An acidic protein surface is awkward to bind: its carboxylates are well hydrated, and a partner that buries them must repay the cost of displacing water. Such a site, formed by helices and a loop on an HNH endonuclease family protein from Listeria monocytogenes, was the target of the nanobody examined here. Nothing was measured in the laboratory; structures and outcomes alike were computed.

Target sequence: IIADDVFLNNFSSFKTTNKLGLRYILKKINDSYSKEIAVLNDNNKIHLEHIMPIKADGWDIIKEEHEEYLWKIGNLTLLGSEYNKKSTNKIFNDKKDIYEYSEVQLTRKLLDYDEWNIDVIKERQVELAELAVNIWKV

Starting nanobody: QVQLVESGGGLVQPRGSLRLSCAASGFTFRPGVMSWYRQAPGKEREMVSTIFIRIELINYSDSVKGRFTISRDNAKNTVYLHMNSLKPEDTAVYYCNARGRDDGPWGQGTQVTVSS

Here is the predicted structure of the unmutated complex.
């Protein structure tokens, strides 16, 4: 494992389009919520879900902020393929109607958020970083 | 406009106790991360304690572990810092912060002075 301080510095501002790496990190965080790993069947392959979507029509966001935060790990979760298709570009409250049926604990935790904007993404970056510290042991 | 108001500071004898309060208002969302920082004269601001409400985690700096306790009143968006066994080294202006980041927002702070 890479030295924890190097990992934490990179994690707190972490932004990448490396989907395999993002899936790995998010899955490890998801698994930390349960003694048992949820069984996810192949018909619902797990995809990266942009909470603030790639096409943000209907979202109150300017282009520069959207580009900066779209791929921040704090804007990402995991979602089964059928739910991911339904979620698409919906606004956050509509996405929550879908997320509540997900078996992915990381995604179910999003039900605890009242709204989704840049400030929330920044806050979740910090929350995920702290979970990562505990998972990869300091 | 986000506002953070610290209170509860004062002059206290060594080994004494104080409770600091941080009231938060003006947020468009409920903060899930709130922190206490302190700054002694001539020193940089340092983290004292952080509470991560959504992930149910509490961090303390090594210098205050076992002596300080952070807590939150969810109904009031208020965070407390219970300080026990105070030492002269704890003398500082104490600040609260939302989102657990050093870029703000910051309150005005409350002075804690531990005298001999």
């Amino acid at each position: 494992i890479i030295a924890d301080d190097v990992f934490l510095n990179n994690f707190s501002s972490f932004k990448t389009t490396n989907k395999l790496g993002l899936r790995y990190i998010l899955k490890k965080i998801n698994d930390s919520y349960s003694k048992e790993i949820a069984v996810l069947n192949d018909n619902n392959k797990i995809h990266l879900e942009h909470i603030m979507p790639i096409k943000a029509d209907g979202w109150d966001i300017i282009k520069e902020e959207h580009e900066e935060y779209l791929w921040k790990i704090g804007n990402l979760t995991l979602l089964g393929s059928e739910y991911n298709k339904k979620s698409t570009n919906k606004i956050f409250n509509d996405k929550k109607d879908i997320y509540e049926y997900s078996e992915v604990q990381l995604t179910r935790k999003l039900l605890d958020y009242d709204e989704w904007n840049i400030d929330v993404i920044k806050e979740r970056q910090v929350e995920l970083a702290e979970l990562a510290v505990n998972i990869w042991k300091v | 406009q986000v506002q953070l108001v610290e209170s509860g500071g004062g002059l206290v004898q060594p080994r004494g106790s104080l409770r600091l309060s941080c009231a938060a208002s003006g947020f468009t969302f409920r903060p899930g991360v709130m922190s206490w920082y302190r700054q002694a004269p001539g020193k940089e601001r340092e983290m004292v304690s952080t509470i991560f409400i959504r992930i149910e985690l509490i961090n303390y700096s090594d210098s205050v572990k076992g002596r300080f306790t952070i807590s939150r009143d969810n109904a009031k968006n208020t965070v407390y810092l219970h300080m026990n066994s105070l030492k002269p080294e704890d003398t500082a202006v104490y600040y609260c912060n939302a989102r657990g980041r050093d870029d703000g927002p910051w309150g005005q702070g409350t002075q804690v002075t531990v005298s001999s």

Numbering is sequential along each chain, without an antibody scheme. Initially, the binder's CDR1 lay against target D114, E115, D119, V120, E123 and E127, CDR2 against Y113 and the helix from E123 to L131, and CDR3 against D119. Each step mutated the binder and was compared with the reference, the best design up to then.

## Step 1: positions 33 and 53

Modeling suggested that, upon V33->I in CDR1 and I53->S in CDR2, the binder gained affinity. I33 kept valine's backbone hydrogen bond to target E123 and its packing against E123 and E127, and also reached V126. Neither residue at 53 made steady contact. The extra carbon may have improved the nonpolar fit, although binder F52 left V126 and R30 lost its salt bridge to target D114. Both mutations entered the reference.

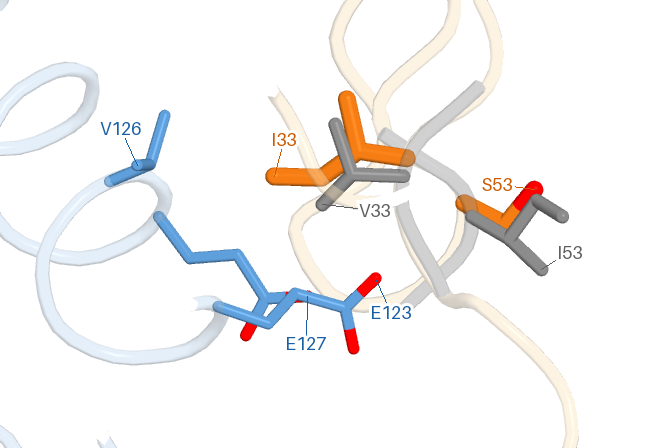
V33->I and I53->S near target E123, V126 and E127, with old side chains gray, new ones orange and target residues blue. Each close-up shows one of several predicted models, with close polar atoms joined by dashes; the discussion ignores those that don't recur across predictions.

## Step 2: positions 58, 99 and 100

For I58->T in CDR2 with R99->L and G100->L in CDR3, predicted affinity went down. Position 58 still lacked steady contact, L99 rested on target E123 as arginine had, and L100 packed against V126, which glycine had only grazed. These contacts did not explain the decline; losing a positive charge or glycine's flexibility may have mattered. The reference stood.

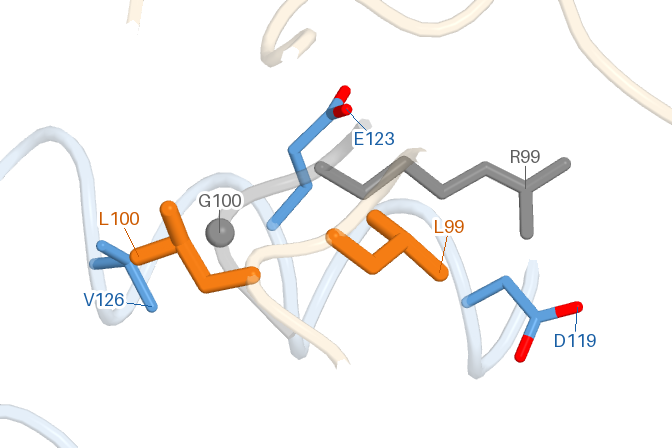
R99->L and G100->L beside target D119, E123 and V126.

## Step 3: positions 30 and 101

Against the reference, R30->A in CDR1 and R101->S in CDR3 sharply lowered predicted affinity. The variant could not be placed reliably on the target and was discarded. Binder R30 had no steady partner then, whereas R101 had formed a salt bridge with target D119 despite the like charge of nearby K122. That bridge was a plausible loss, though both arginines went together.

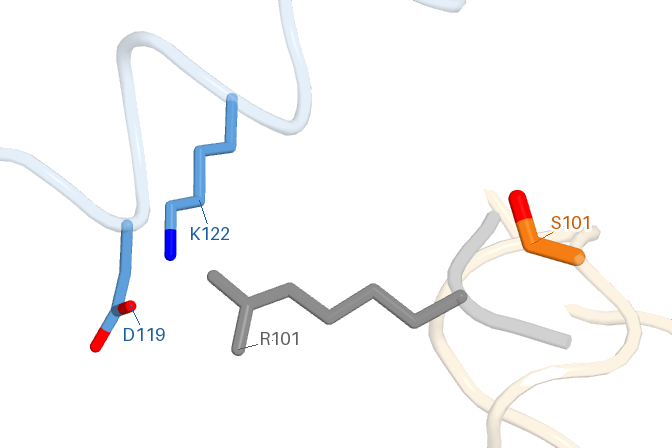
R101->S, laid onto the earlier pose, with target D119 and K122.

## Step 4: positions 28, 29 and 57

With T28->G and F29->S in CDR1 and L57->I in CDR2, the modeled binder gained much affinity. G28 gave up threonine's hydrogen bond to target E115. Whereas F29 had lain on D119 and V120, S29 packed against Y113 and hydrogen-bonded to the backbone of D114 and E115. I57 retained leucine's contact with E130.

Binder R30 and R54 both acquired salt bridges to target D112, while R54 stopped packing on E127. Smaller residues may have let CDR1 settle against the target loop, but no mutation could be credited alone. All three joined the reference.

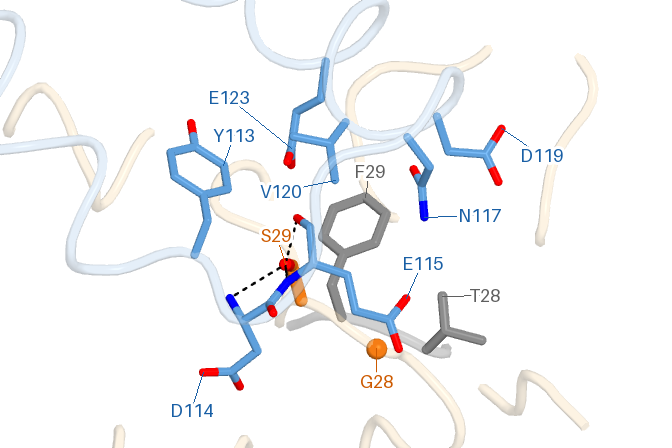
F29->S and T28->G near target Y113, D114, E115, D119 and V120.

## Step 5: positions 52 and 55

The CDR2 pair F52->N and I55->Y sent predicted affinity steeply down. Position 52 exchanged packing on target E130 for a hydrogen bond to E127. I55 had rested on E127, E130 and L131; tyrosine left E130, reached Y33 and K109, and hydrogen-bonded to Y113. The pose shifted and binder S29 lost its loop contacts, which the new interactions apparently could not offset. Neither mutation was kept.

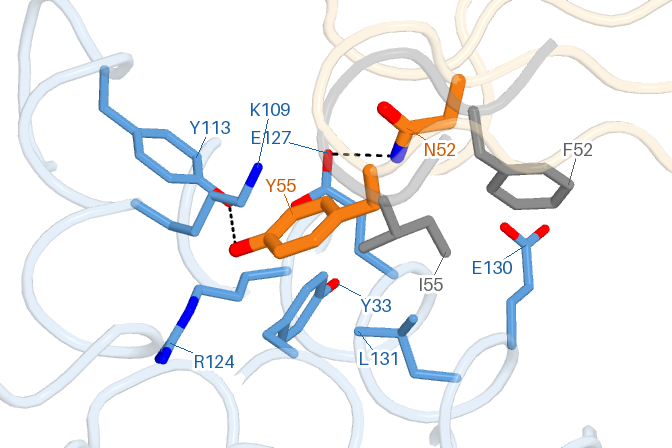
I55->Y and F52->N among target Y33, K109, Y113, E127, E130 and L131.

## Step 6: positions 33 and 101

Relative to the reference, I33->R and R101->N greatly reduced computed affinity, and were dropped. No dependable pose emerged. Arginine might seem suited to target E123 and E127, but it replaced a compact residue that also packed on V126, while neutral asparagine could not reproduce the salt bridge to D119.

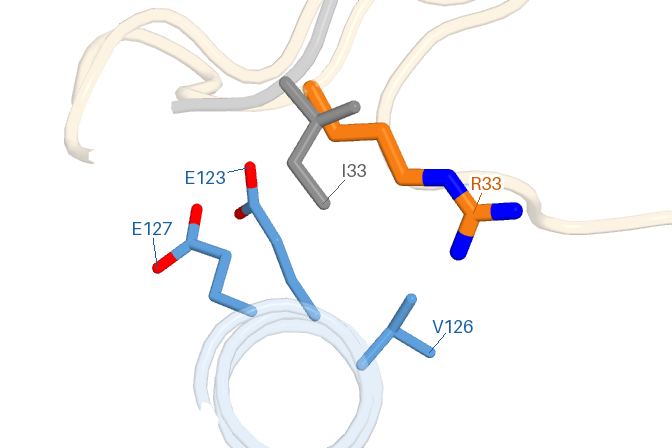
I33->R beside target E123, V126 and E127.

## Step 7: positions 54 and 101

Modeling indicated that R54->K in CDR2 with R101->W cost the binder affinity. R54 had bridged target D112, E123 and E127; lysine only packed on Y113 and E127, perhaps because its ammonium group cannot span carboxylates as guanidinium does. W101 lay against D119 and K122 without a salt bridge, and binder S29 traded its loop contacts for others with E115 alone. The reference was retained.

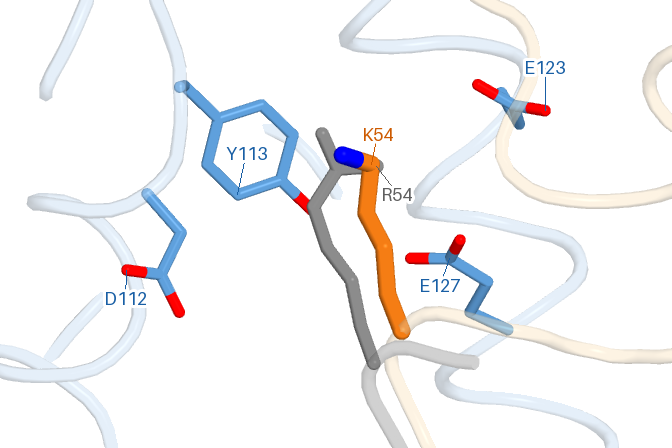
R54->K with target D112, Y113, E123 and E127.

## Step 8: positions 52, 54 and 55

For F52->L, R54->Y and I55->Y, the affinity prediction fell heavily. L52 added target E127 to its E130 contact, and Y55 again reached Y33 and K109, hydrogen-bonding to Y113 and R124. Y54, however, packed on D112 and Y113 without arginine's salt bridges, and binder S29 lost its bonds to the loop backbone. Aromatic packing seemed a poor substitute for these interactions, and the variant was set aside.

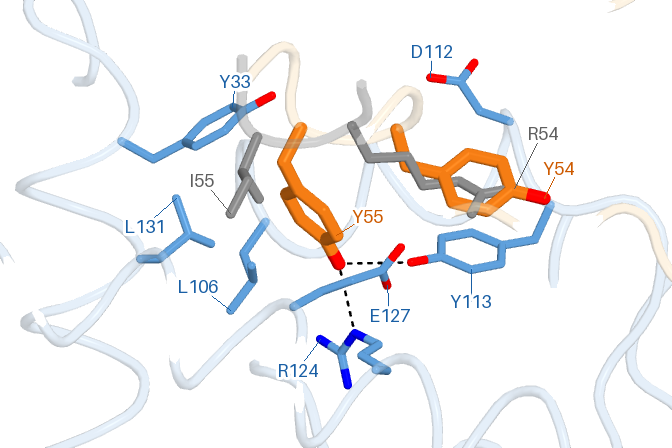
I55->Y and R54->Y near target Y33, D112, Y113, R124, E127 and L131.

## Step 9: positions 29 and 99

Taking the reference as baseline, S29->R and R99->Q lowered predicted affinity substantially. R29 still touched target Y113 but lacked serine's hydrogen bonds. R99 had by now been packing on D119 and forming a salt bridge with E123; glutamine merely rested against E123. Binder R30 and R54 also lost target D112, suggesting that the placement of charge mattered. Neither change was adopted.

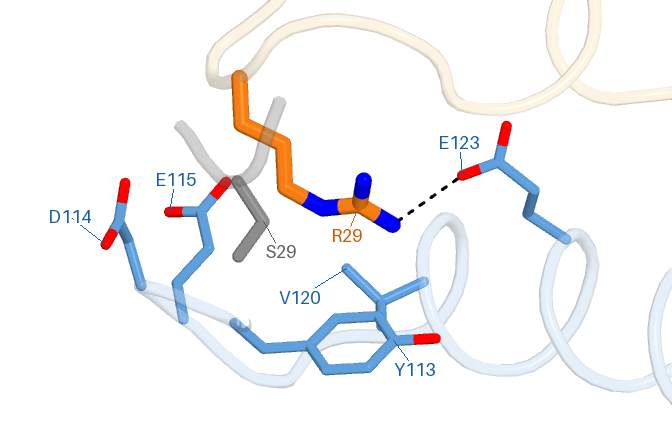
S29->R beside target Y113, D114, E115, V120 and E123.

## Step 10: positions 28, 30 and 32

Upon G28->A, R30->K and G32->N in CDR1, the modeled binder lost much affinity. A28 only brushed target E115. N32 kept the backbone bond to E123 and added a hydrogen bond to E127, but K30 lost the D112 salt bridge and binder S29 its bonds to the loop backbone. Replacing glycines may have constrained CDR1. The reference was unchanged.

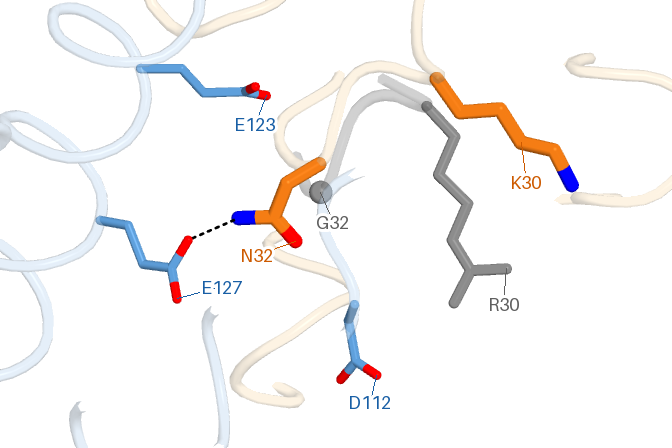
G32->N and R30->K with target D112, E123 and E127.

## Step 11: positions 54 and 59

With R54->Y and N59->F in CDR2, predicted affinity was far down, and the variant was rejected. Its pose was uncertain, but tyrosine lacked the charge for arginine's salt bridges, and phenylalanine lacked asparagine's means of hydrogen-bonding to target E130.

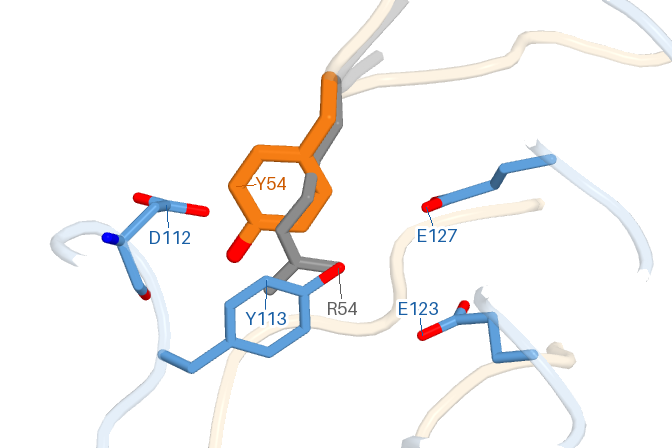
R54->Y, laid onto the earlier pose, with target D112, Y113, E123 and E127.

## Step 12: positions 33, 54 and 55

Compared with the reference, I33->A, R54->Y and I55->V markedly weakened predicted binding. No reliable complex was obtained. Besides removing the charge at 54, the mutations shortened side chains that had covered target V126 and L131, possibly loosening the packing. None was carried forward.

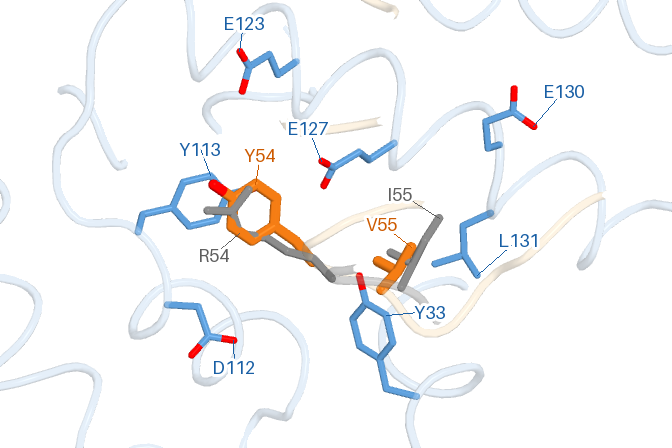
R54->Y and I55->V near target D112, Y113, E123, E127, E130 and L131.

## Step 13: positions 28, 30 and 101

Modeling suggested a large loss of affinity upon G28->Y, R30->H and R101->A. Despite its size, Y28 scarcely met target E115. H30 and A101 found no steady partners, forfeiting salt bridges to D112 and D119, and binder R54 lost D112 too. Diminished charge pairing was a likely cause, and the reference remained.

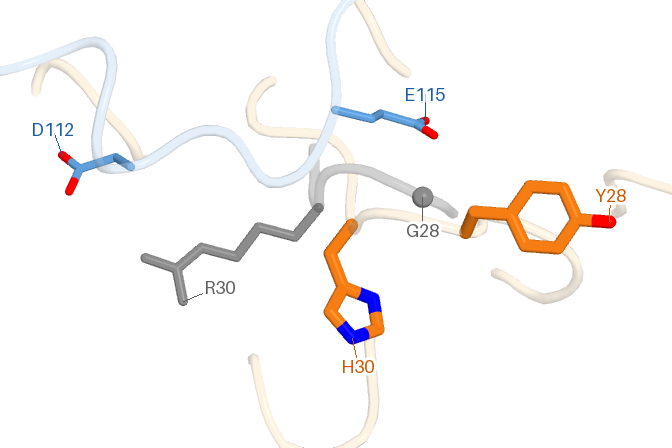
G28->Y and R30->H beside target D112 and E115.

## Step 14: positions 30 and 54

For R30->Y and R54->N, computed affinity dropped sharply. The variant had no trustworthy pose and was not kept. Neutral residues had replaced both arginines paired with target D112, presumably also sacrificing the bridges from position 54 to E123 and E127.

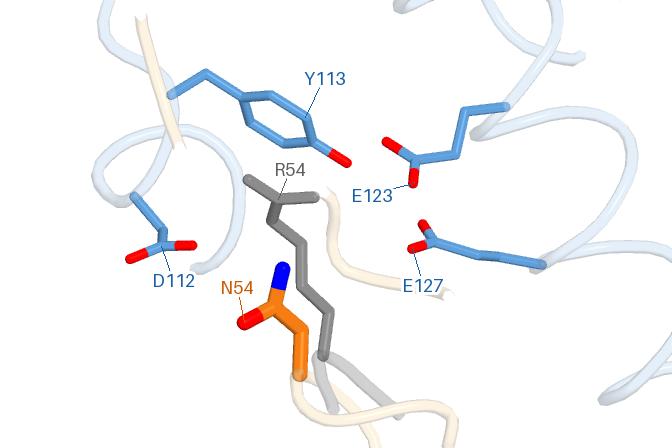
R54->N, laid onto the earlier pose, with target D112, Y113, E123 and E127.

## Step 15: positions 52, 57 and 100

Against the reference, F52->K, I57->N and G100->Y greatly lowered predicted affinity, and were discarded. The pose was again unresolved. Binder F52 and I57 had both packed on target E130, perhaps favoring nonpolar contact over polar replacements, while tyrosine added bulk where glycine had skimmed V126.

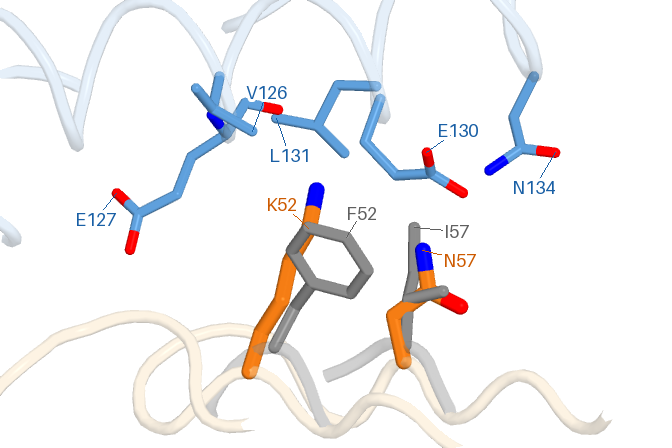
F52->K and I57->N, laid onto the earlier pose, near target V126, E127, E130, L131 and N134.

## The design and its site

The best design came from step 4 and carried T28->G, F29->S, V33->I, I53->S and L57->I. Its predicted affinity far exceeded that of the start, although its modeled interface was only moderately certain.

Final nanobody: QVQLVESGGGLVQPRGSLRLSCAASGFGSRPGIMSWYRQAPGKEREMVSTIFSRIEIINYSDSVKGRFTISRDNAKNTVYLHMNSLKPEDTAVYYCNARGRDDGPWGQGTQVTVSS

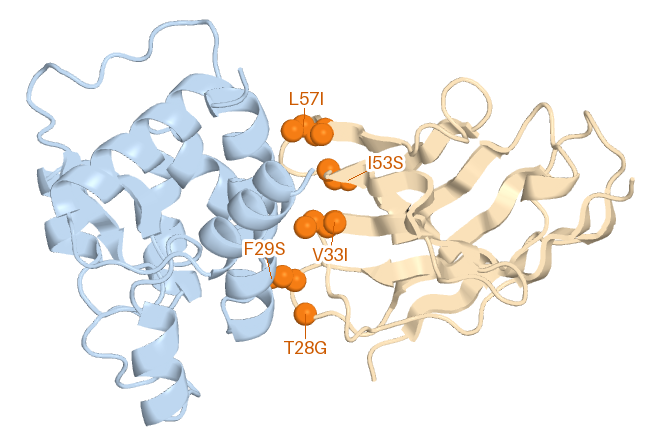
The final complex, with the target pale blue, the binder pale orange and the side chains that differ from the start as orange spheres.

Because mutations always came in groups, individual preferences remained inferences. The predictions favored arginines placed against the target's carboxylates: binder R30 at D112, R54 at D112, E123 and E127, R99 at E123, and R101 at D119. They also favored a compact CDR1, with G28 beside an S29 that bonded to the backbone of target D114 and E115, and with the backbone of binder G32 and I33 bonding to E123.

Along the target helix, the preferred side chains were largely nonpolar: binder I33 on V126, I55 on L131, and F52 and I57 on E130, with N59 supplying a hydrogen bond to E130. The predictions argued against combinations that replaced the interface arginines, even with lysine, enlarged positions 28, 29, 32 or 100, put tyrosine at 55, or made the packing residues polar or smaller.